# A nanobody against an HTH MarR-type protein

The target is an HTH MarR-type domain-containing protein from Actinomycetes.

Target sequence: MPLTARSDFAVLAALEEYGALSQADLGRRLGLDRNDVSGIVTRLQTGGHLDRQADPGDRRRNLVTINQAGRRYLEQIQRNADKAQAELLSSLDEDERRQLHALLVKVLEGHKPEPA

Starting nanobody, numbered sequentially rather than by an antibody scheme: QVQLQESGGGVVGPGGSLRLACAFSGRTSDIYVSAWFRQTPGEERDFVAAINWNNGRASYGDFVEGRFTITRDNAKNTVNLQMNFLKPEDTADYYCAALLRRVGGDNRWYWGQGTQVTVSS

Here is the predicted structure of the unmutated complex.
């Protein structure tokens, strides 16, 4: 999956979940600084995948919503990711895939961040 | 075409509560987000709250600080804003808005007429 598709997915998925978010709220939820969020939103808007609300006021320019084209793109990214994963794991049988999953979960549990 | 009508505005003392309602009529099946905004004279509109009609998830402006709750009543085609612990700074015209999912058309917000909330000191 291209690197831009990962950030596109994260933004579009958040917008689908909440309906409308400010760019500041997107940044907080996704752990991205303001410039990164602005760049991603601009790319997705230019691609026709989301709308930036110029009205109902100047401060509301940062309010962002996903549109139907954006939902289709979100679905396409998910399908491509699923296909890529299936191809990556194609040499493993189903039991080996379950074992790999279990081992990865075990690794992640060992590296969970502790509360500050 | 969608019509929006706000109600529930009024005058309340500091610390008081009000419940705003927005009734939707017309082609409401295409609504996917509804929201509340507010405006004071000489200021631009502030985002107050939004709700996703598909899954009920809500988002809020930072100034809300947990004092307001947006909910949707599917059976009545209404959206409500419960406003608690009101402050003089909350005095404004409150506008209901809806964003419609439109095939082949521009995304656009439809607006109500507004309802005044006054929090007297």
């Amino acid at each position: 999956m291209p690197l831009t598709a990962r950030s596109d997915f994260a933004v579009l998925a958040a917008l689908e979940e909440y309906g409308a978010l400010s760019q500041a709220d997107l940044g907080r939820r996704l752990g991205l600084d303001r410039n990164d969020v602005s760049g991603i939103v601009t790319r997705l808007q230019t691609g026709g995948h989301l709308d930036r609300q110029a009205d109902p006021g100047d401060r509301r320019r940062n309010l962002v919503t996903i549109n139907q084209a954006g939902r289709r793109y979100l679905e396409q990214i998910q399908r491509n990711a699923d296909k890529a994963q299936a191809e990556l794991l194609s040499s493993l049988d189903e039991d080996e895939r379950r074992q790999l999953h279990a081992l990865l979960v075990k690794v992640l549990e060992g590296h969970k961040p502790e509360p500050a | 075409q969608v019509q929006l009508q706000e109600s529930g505005g009024g005058v309340v003392g500091p610390g008081g509560s009000l419940r705003l309602a927005c009734a939707f009529s017309g082609r409401t099946s295409d609504i996917y987000v509804s929201a509340w905004f507010r405006q004071t004279p000489g200021e631009e509109r502030d985002f107050v709250a939004a709700i996703n009609w598909n899954n009920g998830r809500a988002s809020y402006g930072d100034f809300v600080e947990g004092r307001f709750t947006i909910t949707r009543d599917n059976a009545k085609n209404t959206v409500n804003l419960q406003m608690n612990f009101l402050k003089p700074e909350d005095t404004a015209d409150y506008y209901c808005a809806a964003l419609l999912r439109r095939v082949g058309g521009d995304n656009r917000w439809y607006w109500g007429q507004g309802t005044q909330v006054t929090v007297s000191s």

Every structure and outcome described here reflects a computed view of the interface, and none is a laboratory measurement.

## Step 1: Leu99Glu

Leu99, in the nanobody's CDR3, rests against Thr65 on a strand of the target. With glutamate in its place, the nanobody is predicted to bind more weakly, and the starting design remains the incumbent. The variant cannot be placed reliably, so its contacts are unknown. A plausible cost is that a carboxylate must shed water to occupy a site that suits a nonpolar group.

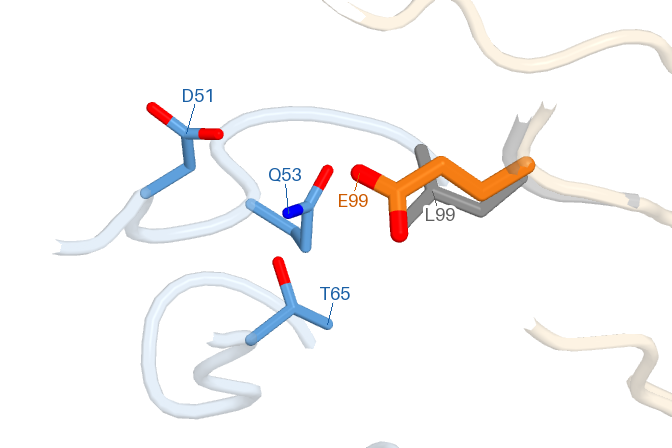
Leu99Glu overlaid on the earlier pose, with the old side chain gray, the new one orange, and target Asp51, Gln53 and Thr65 blue. These views use one predicted model apiece and draw its polar contacts as dashes; the text goes by what most predictions agree on, which may be fewer bonds.

## Step 2: Ser59Asp

Ser59 in CDR2, which hydrogen-bonds to the backbone of target Ala20, becomes aspartate. The mutation is predicted to be very harmful and is dropped. No dependable binding mode emerges. Aspartate is larger than serine and lacks its donor hydroxyl, so it may fit poorly against this target loop.

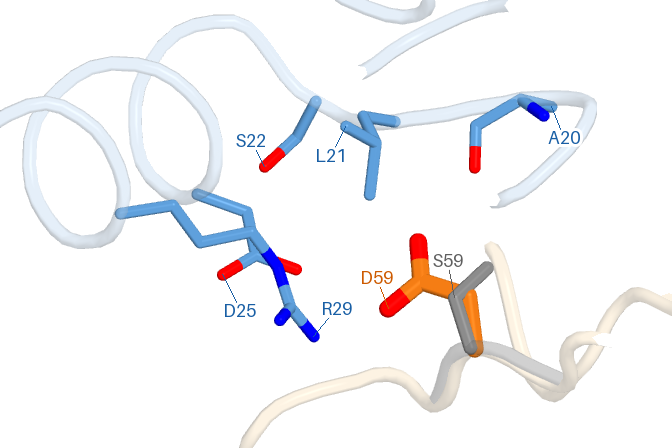
Ser59Asp overlaid on the earlier pose, near target Ala20, Leu21 and Asp25.

## Step 3: Tyr32Leu

Leucine replaces Tyr32, a CDR1 residue that only grazes target Ile66 and Arg71. The variant outperforms the incumbent in silico and takes its place. Leu32 makes no persistent contact, and the nanobody settles into a shifted position. Direct contacts do not explain the gain, although removing a poorly accommodated phenol may let the rest of the interface sit better.

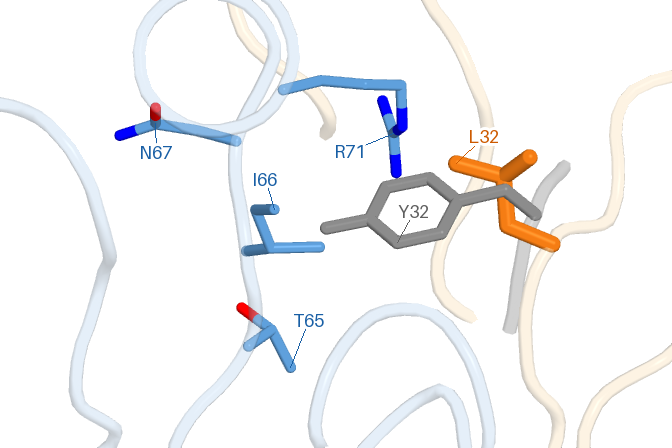
Tyr32Leu beside target Thr65, Ile66, Asn67 and Arg71.

## Step 4: Val33Ile

Val33 in CDR1 lies against Gly19 in a target loop, and isoleucine enlarges it by one carbon. This variant is expected to be a weaker binder, so valine stays. Its position on the target is uncertain. Because glycine has no side chain, valine presumably sits directly on the target's backbone, with little room to grow.

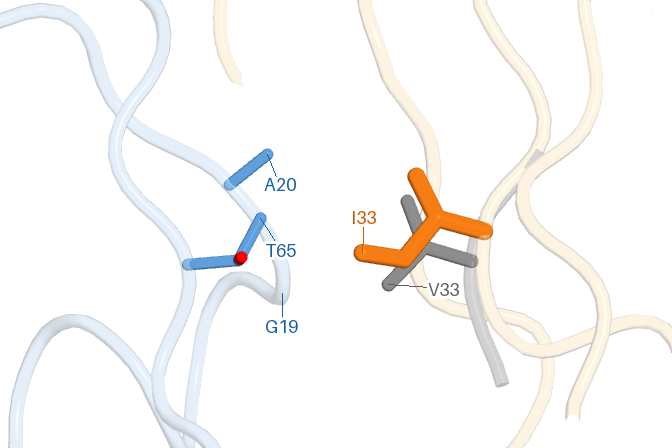
Val33Ile with target Gly19, Ala20 and Thr65.

## Step 5: Arg57Lys

Arg57 in CDR2 leans on target Glu17 and Tyr18 and forms a salt bridge with the glutamate. Exchanging it for lysine is predicted to be harmless but brings no advantage, and the incumbent stands. Lys57 keeps the same interactions, while framework residues Phe37 and Glu44 pick up contacts with target Arg60 and Arg59, respectively. Either long, positive side chain appears to serve.

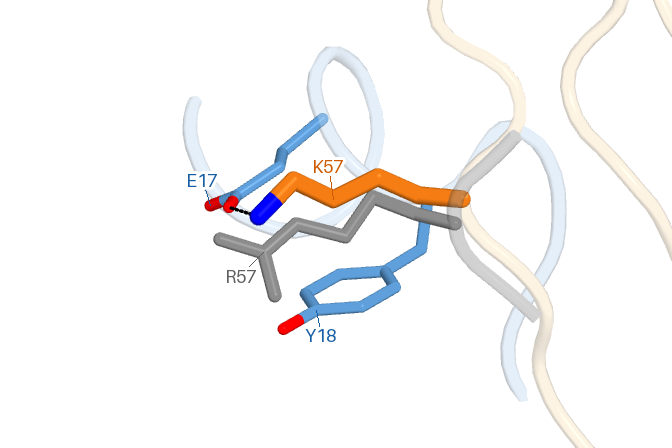
Arg57Lys next to target Glu17 and Tyr18.

## Step 6: Ser59Ala

Alanine removes the hydroxyl from Ser59, the CDR2 partner of the target's Ala20 backbone. The change is predicted to diminish binding sharply, and serine is retained. The modelling finds no convincing arrangement for the pair. Since alanine adds neither bulk nor charge, the lost hydrogen bond is the likeliest cause.

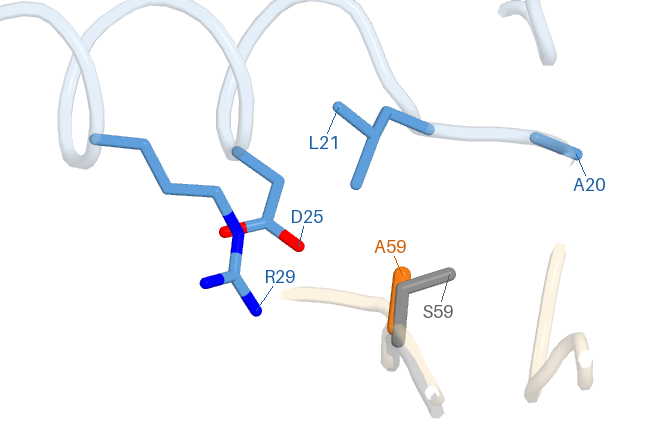
Ser59Ala superimposed on the earlier pose, with target Ala20, Leu21, Asp25 and Arg29.

## Step 7: Val33Met

The compact Val33, seated on target Gly19, gives way to a long, flexible methionine. The resulting nanobody is predicted to bind far more weakly and is set aside. Its contacts cannot be assigned with confidence. As with isoleucine, the extra volume may hold CDR1 away from the target loop.

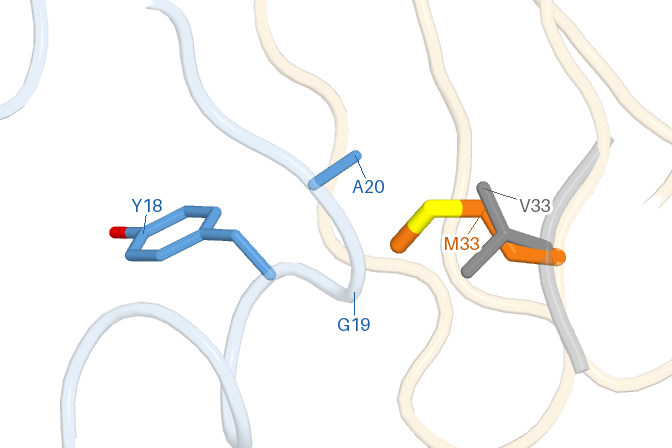
Val33Met overlaid on the earlier pose, beside target Tyr18, Gly19 and Ala20.

## Step 8: Leu32Phe

Leu32 in CDR1, which has no lasting partner on the target, becomes phenylalanine. The mutation is predicted to boost binding and enters the incumbent. Phe32 nestles against target Gly19 and Ile66. In CDR3, Arg101 gains a salt bridge to target Glu16 and contact with target Arg71, and the backbone of Gly104 hydrogen-bonds to target Gln68.

The flat ring probably covers surface that leucine cannot reach. It differs from the original tyrosine only by a hydroxyl, which suggests that this polar tip is tyrosine's drawback.

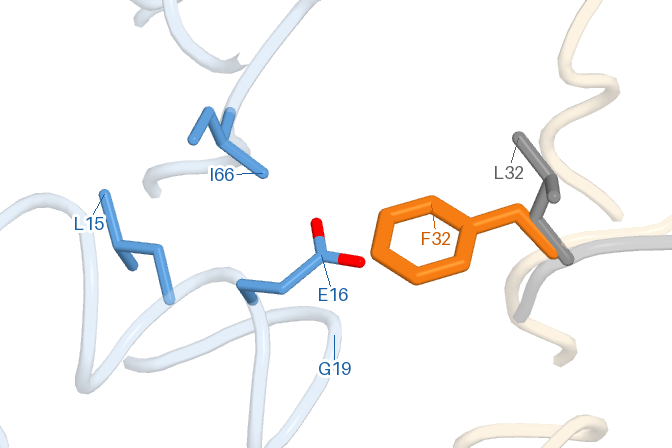
Leu32Phe among target Leu15, Glu16, Gly19 and Ile66.

## Step 9: Ser59Met

Methionine takes the place of Ser59, which links CDR2 to the backbone of target Ala20. The variant underperforms in silico by a wide margin, leaving the incumbent unchanged. No well-defined complex results. Methionine cannot reproduce the hydroxyl's hydrogen bonding and needs much more space, and both features may count against it.

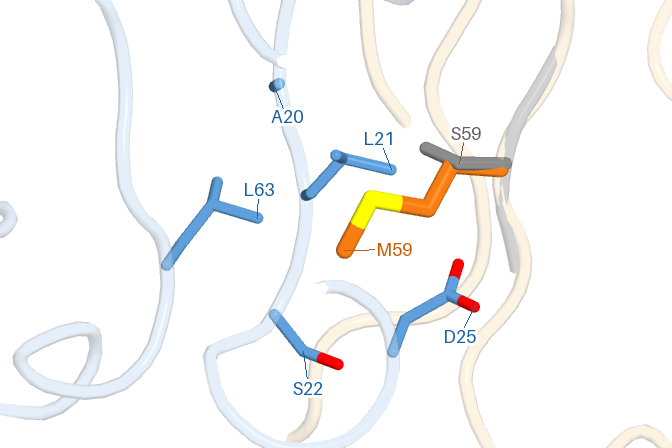
Ser59Met superimposed on the earlier pose, near target Ala20, Leu21, Ser22 and Leu63.

## Step 10: Val33Glu

This mutation puts glutamate where the nanobody's Val33 meets target Gly19. A much weaker binder is expected, and valine again stays. The variant has no trustworthy placement. Glutamate likely combines the problem of excess length with the cost of burying a charge against the target's backbone.

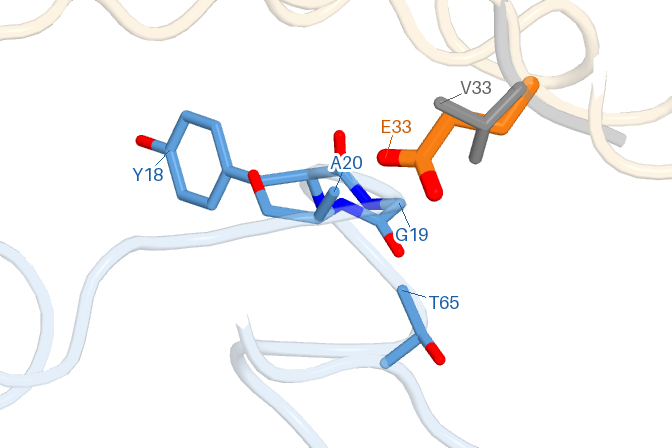
Val33Glu overlaid on the earlier pose, with target Tyr18, Gly19, Ala20 and Thr65.

## Step 11: Phe32Arg

Arginine replaces the CDR1 ring of Phe32, which touches target Gly19 and Ile66. The mutation is predicted to be harmful and is not kept. Arg32 forms a salt bridge with target Glu16 and a hydrogen bond to the backbone of target Ile66, but lies near the target's positive Arg71. In CDR3, Asn107 gains a hydrogen bond to target Asp51, while Arg101 loses its contacts with Glu16 and Arg71.

One salt bridge is thus traded for another. The new polar interactions apparently fail to repay the lost ring packing and the added repulsion.

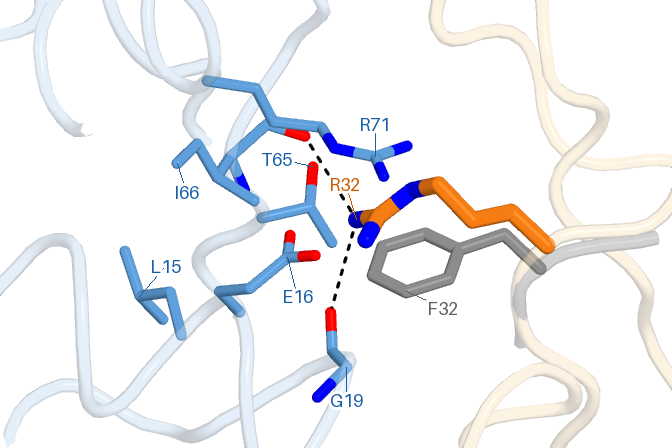
Phe32Arg with target Glu16, Gly19, Ile66 and Arg71.

## Step 12: Leu99Trp

Leu99, the CDR3 neighbour of target Thr65, is enlarged to tryptophan. This design is predicted to bind much more weakly, so leucine remains. Trp99 contacts target Asp51 and Thr65 and hydrogen-bonds to the backbone of Ile66, and the nanobody moves on the target. The indole may win these local contacts by disturbing a better overall fit.

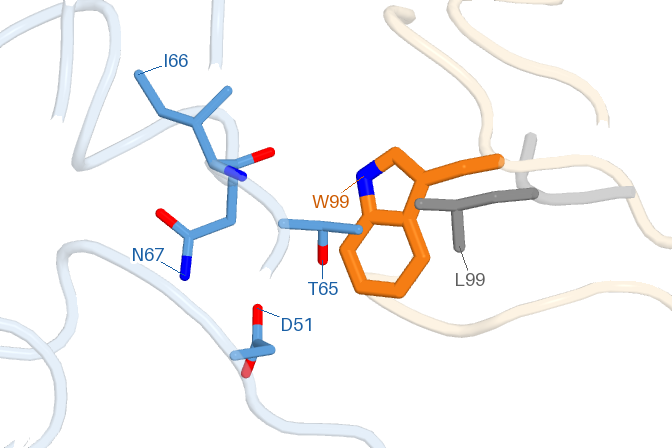
Leu99Trp beside target Asp51, Thr65, Ile66 and Asn67.

## Step 13: Asn52Leu

Asn52 in CDR2 hydrogen-bonds to the backbone of target Glu16 and Glu17, near the end of a helix. Substituting leucine is predicted to diminish binding greatly, and the incumbent holds. No reliable geometry is found. Leucine is roughly similar in shape but has no amide, so it would probably cover polar backbone groups without satisfying them.

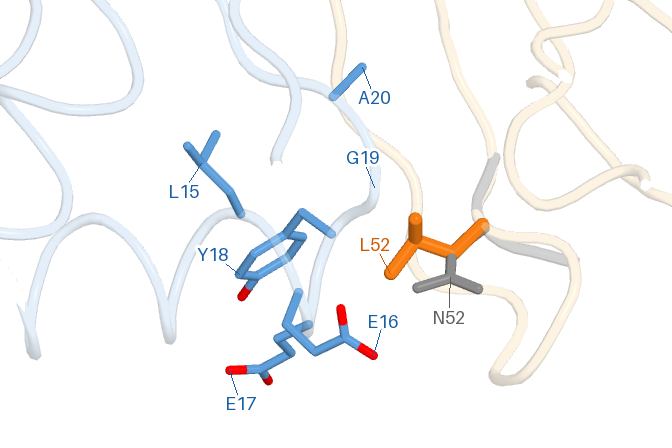
Asn52Leu superimposed on the earlier pose, alongside target Leu15 through Ala20.

## Step 14: Asp106Pro

Asp106 in CDR3 has no consistent contact with the target and is changed to proline. The variant is predicted to bind more tightly and becomes the incumbent. Pro106 merely brushes target Asp51, but its neighbour Asn107 gains hydrogen bonds to target Thr65 and, through its own backbone, to Asp51. The nanobody's Phe32 also reaches target Glu16, while its Gly104 loses the bond to target Gln68.

Proline restricts the backbone and may hold the loop in a shape that presents Asn107 well. Removing a negative charge near Asp51 could also help, and this step cannot separate the two effects.

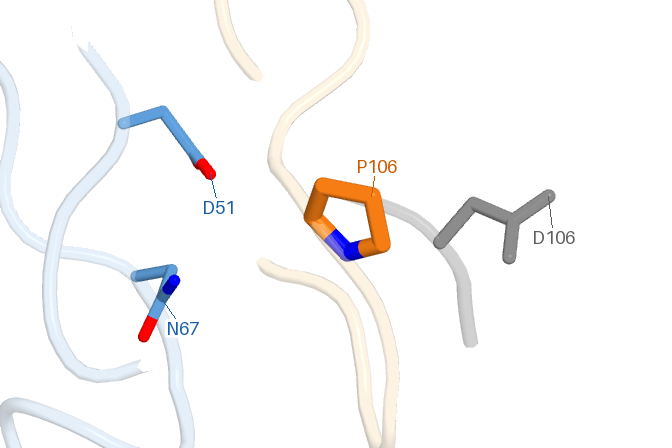
Asp106Pro near target Asp51 and Asn67, with the earlier nanobody overlaid on the variant's pose.

## Step 15: Ser59Asn

Ser59 in CDR2, bonded to the backbone of target Ala20, becomes asparagine, another neutral, polar residue. The variant is expected to be a far weaker binder and is discarded. Asn59 keeps the hydrogen bond and adds contact with target Leu21, so the contacts alone do not explain the loss. Taken with aspartate, alanine and methionine, the result suggests that the site needs serine's small size as well as its hydrogen bond.

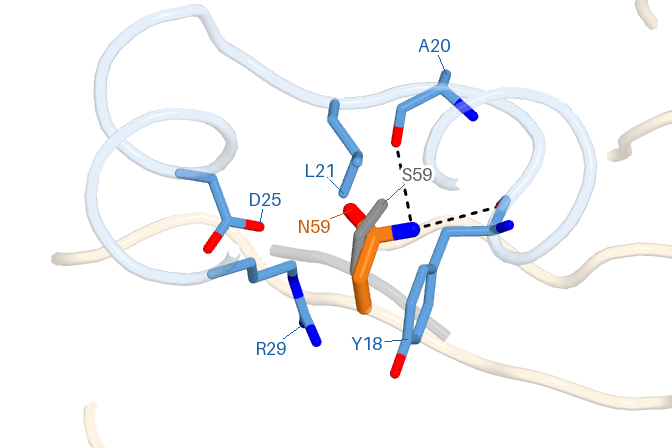
Ser59Asn among target Tyr18, Ala20, Leu21, Asp25 and Arg29.

## Step 16: Arg102Tyr

Tyrosine replaces Arg102, a CDR3 residue in glancing contact with target Gln68. The two designs perform about equally in silico, and arginine is kept. Tyr102 skims Gln68 just as lightly, which suggests that the position is too peripheral for this change to matter.

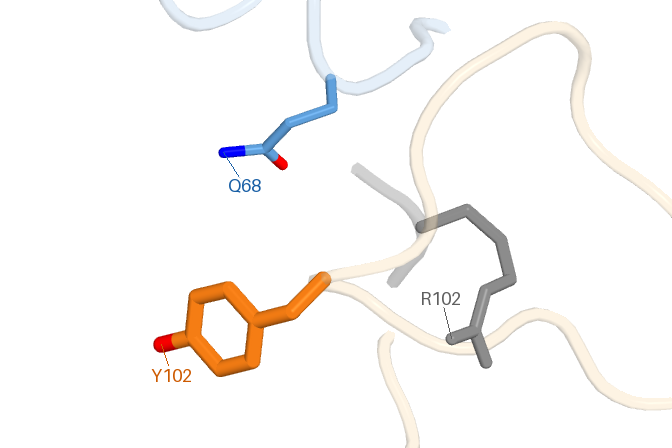
Arg102Tyr with target Gln68.

## Step 17: Ala58Asp

Ala58 in CDR2 sits just within reach of target Tyr18 and Arg29. Aspartate here is predicted to be harmless, though not helpful, and is not adopted. Asp58 has the same marginal contacts, and the nanobody's Asn107 gains some packing against target Asp51. The new carboxylate seems too far from Arg29 to form a useful salt bridge.

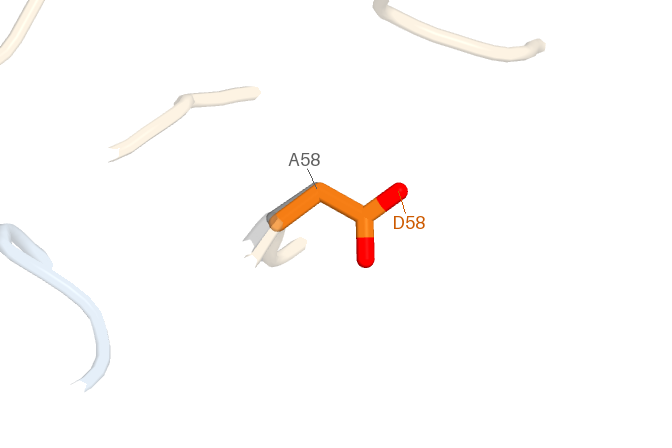
Ala58Asp, with no target residue close enough to be drawn.

## Step 18: Asn107Val

Asn107 in CDR3 hydrogen-bonds to target Asp51, Thr65 and the backbone of Ile66, and it lies against target Asn67. Changing it to valine is predicted to be severely harmful, so asparagine stays. The variant adopts no credible bound position. Valine's side chain cannot form hydrogen bonds, and the loss of this polar network probably unseats the loop.

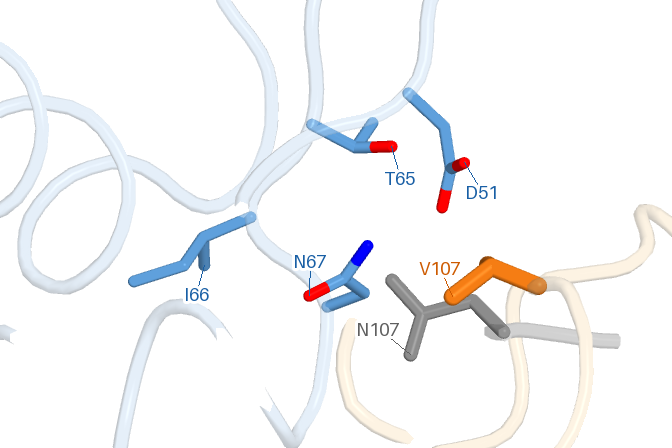
Asn107Val beside target Asp51, Thr65, Ile66 and Asn67.

## The resulting design

The best design overall is the incumbent from step 14: QVQLQESGGGVVGPGGSLRLACAFSGRTSDIFVSAWFRQTPGEERDFVAAINWNNGRASYGDFVEGRFTITRDNAKNTVNLQMNFLKPEDTADYYCAALLRRVGGPNRWYWGQGTQVTVSS

It carries Tyr32Phe + Asp106Pro, with position 32 having passed through leucine. It is predicted to bind far more tightly than the starting nanobody, and its interface is modelled with moderate confidence.

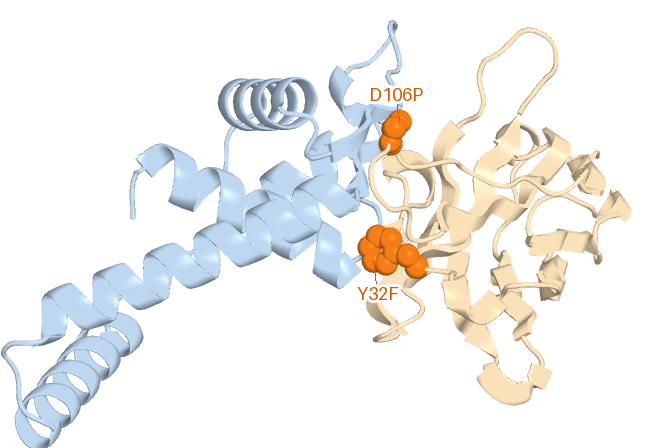
The whole final complex, with the target pale blue, the nanobody pale orange, and the side chains of Tyr32Phe + Asp106Pro as orange spheres.

## What this target wants from a binder

The predictions favor a close fit to the target's stretch from Glu16 to Ala20, much of it recognized through the backbone. On the nanobody, this means an amide at Asn52, a small hydroxyl at Ser59, a compact nonpolar group at Val33 and a plain aromatic ring at position 32. Either arginine or lysine at position 57 can pair with target Glu17.

Around target Asp51 and Thr65 to Asn67, they favor a medium-sized hydrophobic residue at nanobody position 99 and a hydrogen-bonding asparagine at 107, preceded by proline. The final model also sets the nanobody's Phe37, Phe47 and Trp109 against target Leu63, its Asn55 against the backbone of target Glu17, and its Asp62 in a salt bridge with target Arg28, although no step tests these residues.

Nanobody positions 58 and 102 tolerate the mutations tried. The predictions argue against enlarging Val33, replacing Ser59, making Asn52 or Asn107 nonpolar, putting tryptophan at 99, or introducing the charges tried at 32, 33 and 99. They also suggest that a new contact is worth having only when the surrounding interface can accommodate it.